The target is ClpS from Micrococcaceae, an adapter protein that delivers substrates to the ATP-dependent Clp protease. The site combines a loop with neighboring helical surfaces, and the starting design is a helical minibinder of 79 residues.

Target sequence: MSVLTSHDPTAPRAAGPAPGEAVPGGATDTAVLERPREDLALDRPWNVVVWNDPVNLMSYVAYVFRTHFGYSESRAHRLMLEVHERGRSVVATGTREKAELHVGAMHGYGLWATLEQAED

Starting binder: MSKEEKRKKFKKKFDKYSKLQDEARENGDDEKYYKAYMSLAEVFGEYFKDNNSKEDIKFVVKEIKKQSKAYLKKVGLIQ

Modelled complex:
């Protein structure tokens, strides 16, 4: 039976291995061993990070957090204070796709935001 | 109300409450600061209720950046 190493649909920004590339060390004759490592990396949460921009108004930043993420006034205010006082805050976490959508939305609201994968 | 009239109404309220917020921060008046903060949230919500296009967001962000730059210049943090 030929090795069925199908594409890895979860290899996002790096050029993924070509379909059919062998899975190292698989005693189970599946691509599970290689896929579990890449699947675990895909499953690790991604952080939505908003950075301090000295020309943005604190009440506007908190308004965006409250209305876009649905946070309470107190939570949105706390996150805004972290941005203002610490220069940045992780304002949301999630899958890569959801975090990318949130970063795009923050840019659409005129906020400085980046995406980073959570460590460990 | 036309778009221009809605924007003029927004700017009048925004300028008023952003000034009150700045004064409250300068005076250390936490109660007045929070009242202005809440009033600004209402000003944003009132405008965006019927005006939520990309152009509307750009207008609001432009007004915010103008006010923030003026404040930063006033307190000596930028030129």
């Amino acid at each position: 039976m030929s090795v069925l190493t199908s594409h890895d649909p979860t290899a996002p920004r790096a050029a993924g291995p070509a379909p059919g590339e062998a899975v190292p060390g698989g005693a189970t004759d599946t691509a599970v061993l290689e896929r579990p490592r890449e699947d675990l990396a895909l499953d690790r949460p991604w952080n939505v990070v908003v950075w301090n921009d000295p020309v943005n108004l604190m009440s506007y930043v908190a308004y965006v957090f409250r209305t876009h993420f649905g946070y309470s006034e107190s939570r949105a205010h706390r996150l805004m204070l972290e941005v203002h006082e610490r220069g940045r805050s992780v304002v949301a976490t999630g899958t890569r796709e959801k975090a990318e959508l949130h970063v795009g939305a923050m840019h659409g609201y005129g906020l400085w935001a980046t995406l980073e994968q959570a460590e460990d | 109300m036309s778009k221009e009239e809605k924007r003029k109404k927004f700017k009048k309220k925004f300028d008023k409450y952003s000034k009150l917020q700045d004064e409250a921060r300068e005076n250390g008046d936490d109660e007045k600061y929070y009242k202005a903060y809440m009033s600004l949230a209402e000003v944003f919500g009132e405008y965006f209720k019927d005006n939520n296009s990309k152009e509307d967001i750009k207008f609001v962000v432009k007004e915010i950046k103008k006010q923030s730059k003026a404040y930063l210049k006033k307190v000596g943090l930028i030129q």

On the target, the loop runs from P54 to L57, while the helices present S59, Y60, Y63, E73 and H77. Each variant is made from the incumbent, the best design so far, and compared with it. All structures and binding outcomes here are computed predictions, not measurements.

## K69R

The binder's K69, on helix 3, rests against target V55. Does predicted binding drop with K69R? No, it holds steady, and the starting design stays. Arginine only grazes V55, but it preserves the positive charge, which may be enough here.

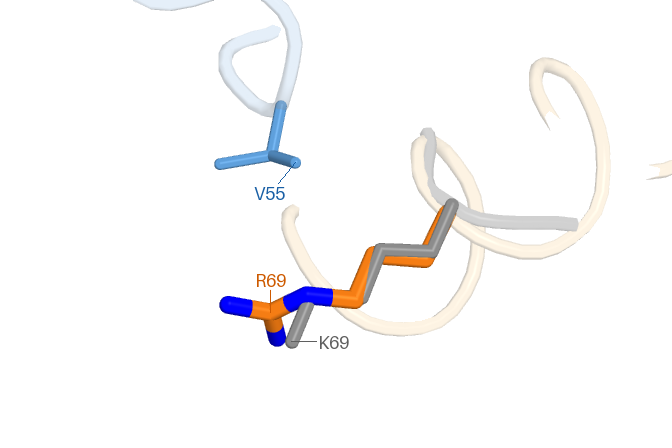
K69R beside target V55, with the old side chain in gray, the new one in orange and target residues in blue. Dashes in these pictures mark polar contacts in a single prediction; the description keeps to bonds found in a majority of the models.

## F48I

On binder helix 2, F48 lies against target Y63. What is the predicted effect of F48I on binding? Decline, and a large one. The variant cannot be placed reliably on the target. A branched side chain is probably a poor substitute for a ring meeting another ring.

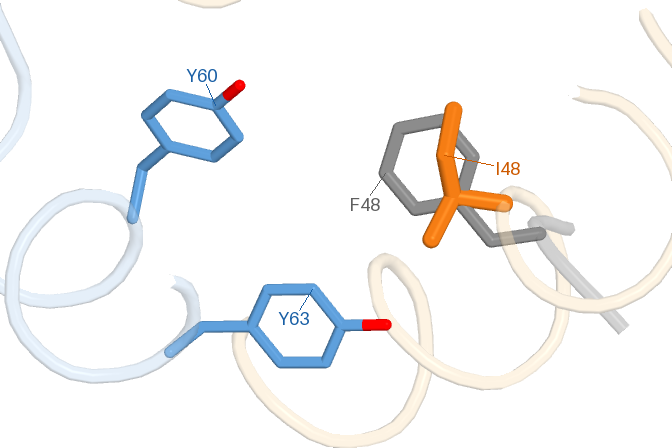
F48I laid onto the earlier design's pose, with target Y60 and Y63.

## K65E

The binder's K65, on helix 3, also contacts target V55. Would K65E be worth keeping? No, predicted binding declines. No dependable binding arrangement emerges, but target D53 is nearby and may repel the new negative charge.

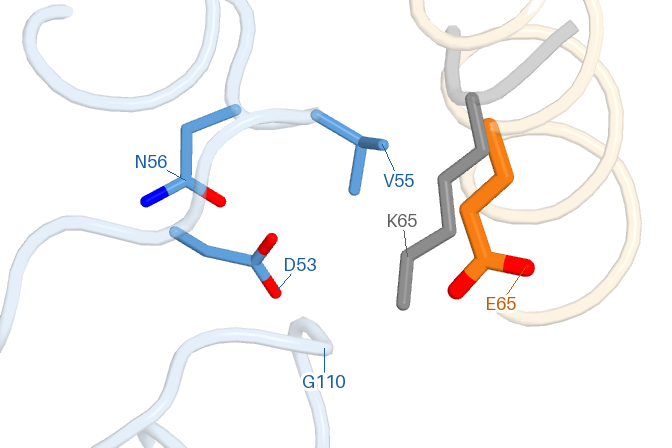
K65E with target D53, V55, N56 and G110.

## K65D

What does K65D, putting aspartate in place of that same lysine against target V55, do to the modelled interaction? It loosens it greatly. The binder's placement is again uncertain. Aspartate shares glutamate's charge, and being shorter and less suited to a helix may add to the cost.

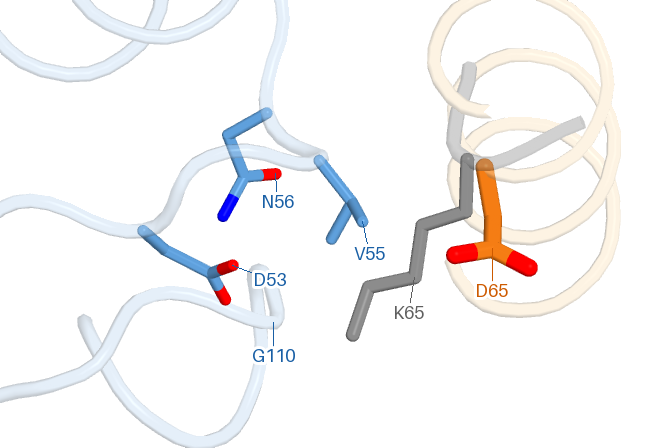
K65D with target D53, V55, N56 and G110.

## S18T

S18, on binder helix 1, makes no consistent contact with the target. Would S18T make the complex more or less stable? More stable, by prediction, and this variant becomes the incumbent.

Threonine brushes target L57, so its extra methyl group may supply a little nonpolar contact. Elsewhere, binder Y37 picks up target M80, while binder L40 loses its packing with target S59.

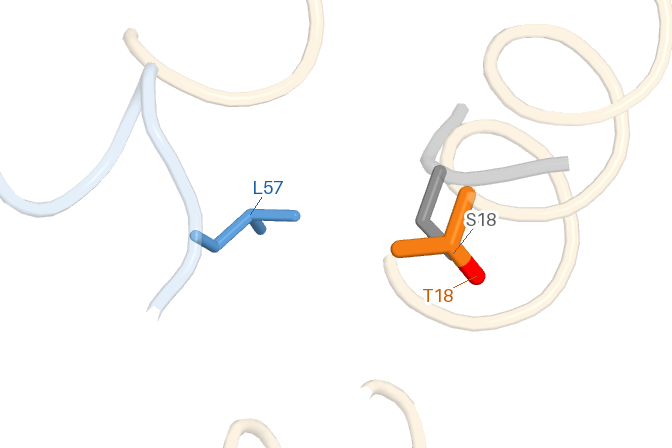
S18T next to target L57.

## A41G

A41, on binder helix 2, lightly touches target Y63 and R66. With A41G as the only difference, would predicted binding remain the same? No, it would increase, so the mutation joins S18T in the incumbent.

Glycine keeps those faint contacts and adds one with target S59. It usually destabilizes helices, but removing a methyl group may let this helix settle more comfortably against the target.

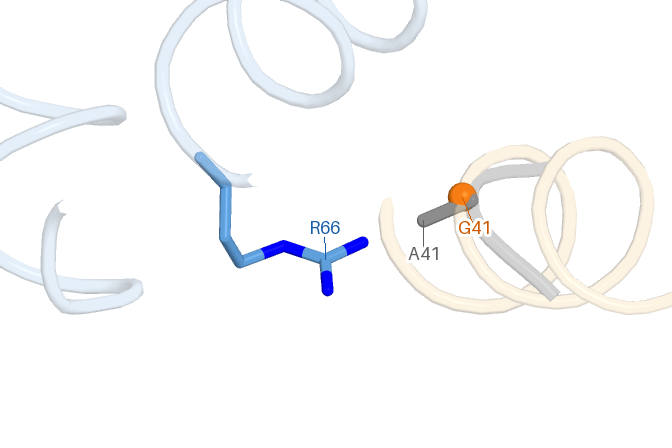
A41G next to target R66.

## Q21D

Q21, on binder helix 1, just reaches target L57. Does predicted binding drop with Q21D? No, it climbs, and the incumbent now carries S18T, A41G and Q21D.

Aspartate touches L57 just as lightly, so the local contact doesn't explain the gain. The benefit may be indirect: binder Y33 gains a hydrogen bond to target H77, while binder Y37 comes away from target M58 and M80.

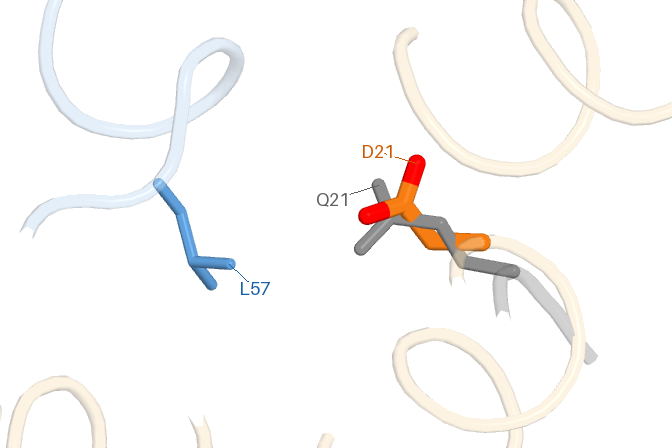
Q21D alongside target L57.

## I64M

I64, on binder helix 3, nestles among target N56, L57 and Y60. What change in binding is expected from I64M? None, and the incumbent stays.

Flexible methionine reaches the same residues, and the changes around it seem to cancel. Binder Y37 gains target M58 and M80, and binder V60 replaces V61 against target Y60. Meanwhile, binder L40 leaves target S59, and binder S68 loses its hydrogen bond to target V55.

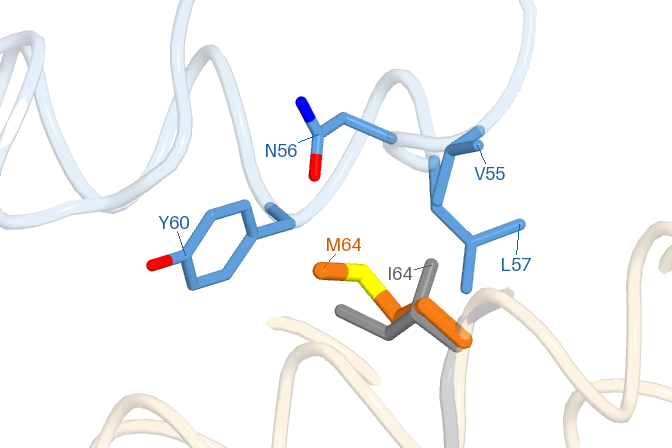
I64M with target V55, N56, L57 and Y60, the old binder laid onto the new pose.

## I64F

Would I64F, placing a ring at that same spot among target N56, L57 and Y60, be worth keeping? No, predicted binding declines sharply.

Phenylalanine retains those neighbors, and binder Y34 and V60 even gain contact with target M1 and Y60, respectively. The contacts don't explain the loss, though a rigid ring may fit badly where isoleucine and methionine are accommodated.

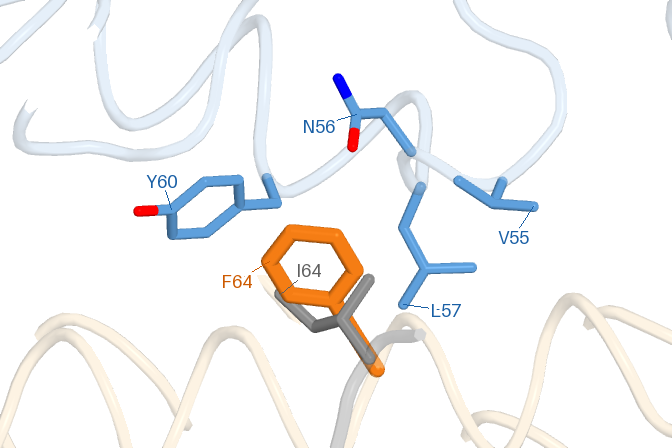
I64F with target V55, N56, L57 and Y60, the old binder superimposed on the new pose.

## K69E

K69E reverses the charge of a binder lysine lying against target V55. What does it do to the predicted interaction? It loosens it considerably. Glutamate finds no lasting contact with the target. Since arginine was tolerated, this position likely prefers a long, positive side chain.

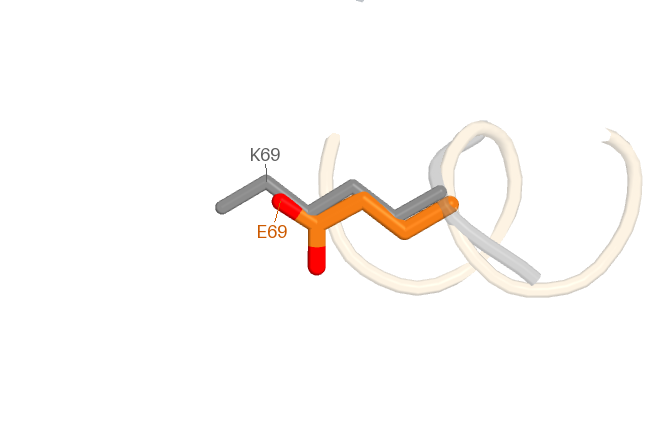
K69E, the old binder laid onto the new pose, with no target residue close enough to draw.

## Y33F

Y33, on binder helix 2, hydrogen bonds to target H77. Would Y33F, which removes its hydroxyl, make the modelled complex more or less stable? Much less stable.

Phenylalanine lies against target M58 instead. Binder Y37 takes up a hydrogen bond to H77 and gains contact with target M58 and M80, but this apparently cannot replace what the hydroxyl provided.

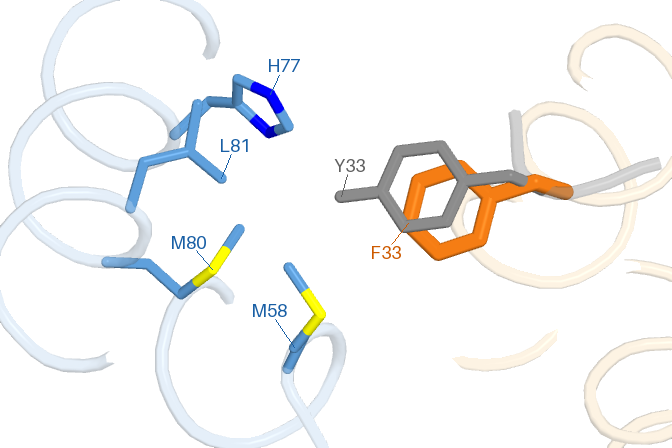
Y33F with target M58, H77, M80 and L81.

## T18L

The incumbent's T18 skims target L57. With T18L as the only difference, would predicted binding remain the same? No, it would decrease steeply. There is no trustworthy pose to interpret, but a position where threonine beats serine may still lack room for leucine.

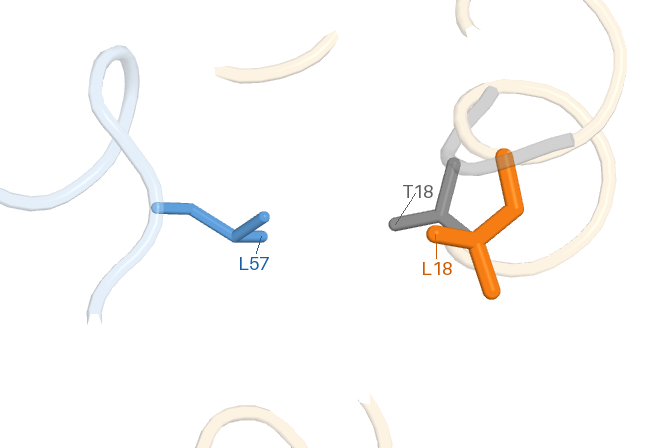
T18L laid onto the earlier design's pose, with target L57.

## F48V

Binder F48 presses its ring against target Y63. Does predicted binding drop with F48V? Yes, it drops a long way. Valine hardly reaches Y63. Together with the isoleucine result, this suggests that the position needs the reach and flat face of a ring.

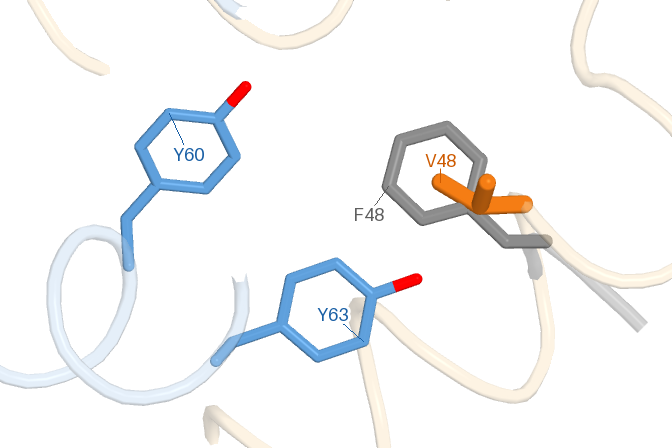
F48V with target Y60 and Y63.

## K65I

K65I swaps a binder lysine contacting target V55 for a branched, nonpolar residue. What is the computed consequence for binding? Decline, and a steep one.

Isoleucine only grazes V55, and binder K69 loses its own packing there, although binder Y33 gains target M58. Hydrophobicity alone seems no substitute for lysine's length and charge.

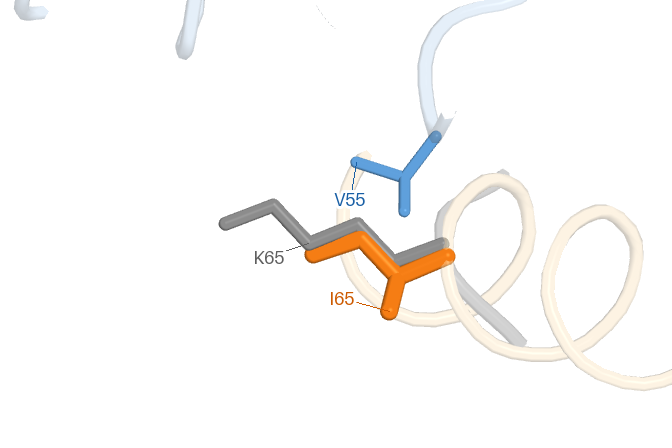
K65I beside target V55.

## K65G

Would K65G, removing that side chain from beside target V55 altogether, be worth keeping? No, predicted binding falls heavily.

The binder shifts, leaving glycine in faint contact with target D53 and P54. Binder V61 comes off target Y60, and binder K69 off target V55. Every replacement tried at position 65 fits the idea that a long, positive side chain helps seat helix 3.

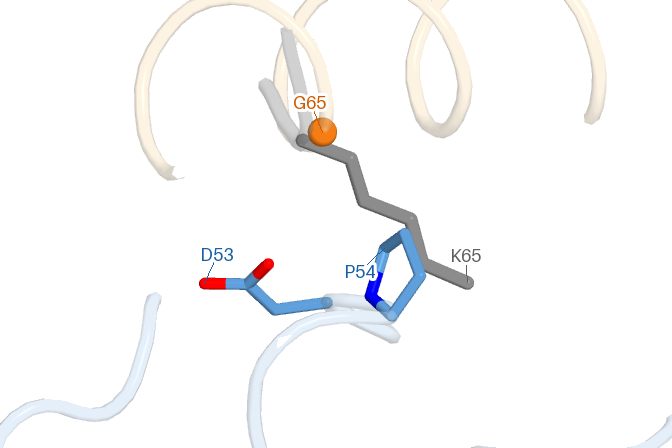
K65G with target D53 and P54, the old binder laid onto the new pose.

## F44D

F44, on binder helix 2, spans target S59, Y60 and Y63. What does F44D do to the modelled interaction? It loosens it severely.

Aspartate retains only Y63. Binder L40 also loses target S59, while binder Y37 gains target M58. The likely cost is lost aromatic packing, plus a charge placed where water has poor access.

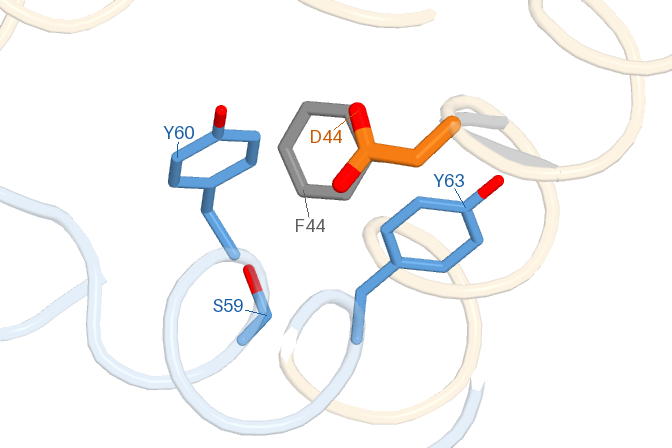
F44D with target S59, Y60 and Y63, the old binder superimposed on the new pose.

## S68A

S68, on binder helix 3, sits against target V55 and hydrogen bonds to its backbone. Would S68A make the complex more or less stable? About equally stable, by prediction, so the incumbent keeps serine. Alanine gives up the bond but still contacts V55, suggesting that a snug fit matters more here than the hydroxyl.

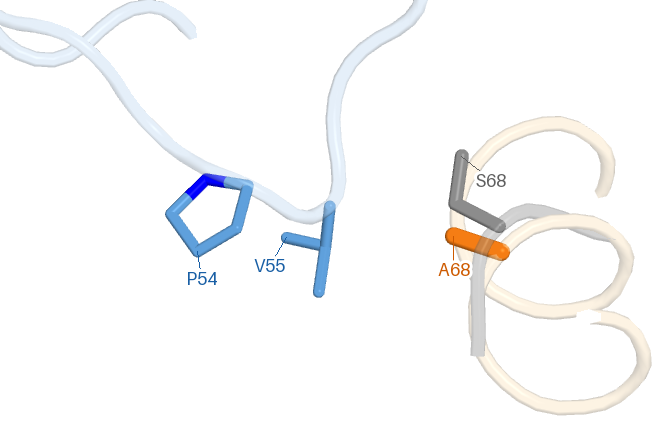
S68A with target P54 and V55, the old binder laid onto the new pose.

## Y37K

Y37, on binder helix 2, lies across target S59, A62, E73 and H77 and hydrogen bonds to E73. With Y37K as the only difference, would predicted binding remain the same? No, it would decrease greatly.

The variant has no reliable placement on the target. Lysine could in principle pair with E73, but it probably cannot fill the broad space that tyrosine occupies.

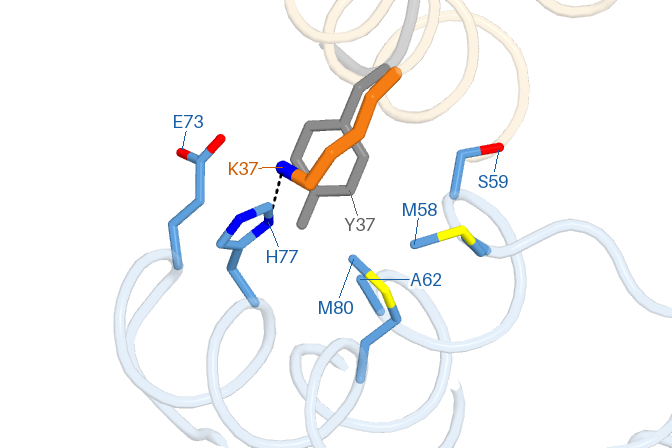
Y37K with target M58, S59, A62, E73, H77 and M80.

## The resulting design

The best design overall carries S18T, Q21D and A41G, and is predicted to bind far better than the start. Each mutation sits at a position that originally touched the target lightly or had no consistent contact.

Final binder: MSKEEKRKKFKKKFDKYTKLDDEARENGDDEKYYKAYMSLGEVFGEYFKDNNSKEDIKFVVKEIKKQSKAYLKKVGLIQ

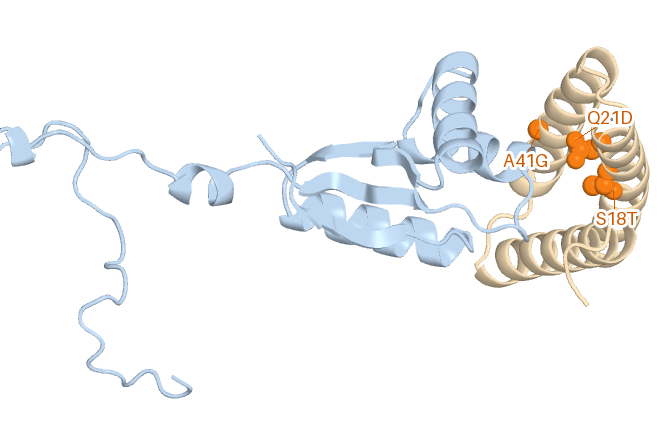
The whole final complex, with the target in pale blue, the binder in pale orange and the side chains that differ from the start as orange spheres.

## What this target wants

Against the target's helices, the predictions favor aromatic residues on binder helix 2: F44 and F48 at the patch around target Y63, Y37 beside target E73, and Y33 with its hydroxyl available to target H77.

Along the target loop around V55, they favor lysine at binder position 65 and lysine or arginine at 69. Position 64 accepts isoleucine or methionine, and 68 accepts serine or alanine. At the binder's lighter contacts, the preferred residues are compact: threonine at 18, aspartate at 21 and glycine at 41.

The predictions argue against replacing the binder's interface rings with aliphatic or charged side chains, removing the Y33 hydroxyl, putting acids at 65 or 69, or shortening K65. They also disfavor extra bulk in the form of leucine at 18 or phenylalanine at 64.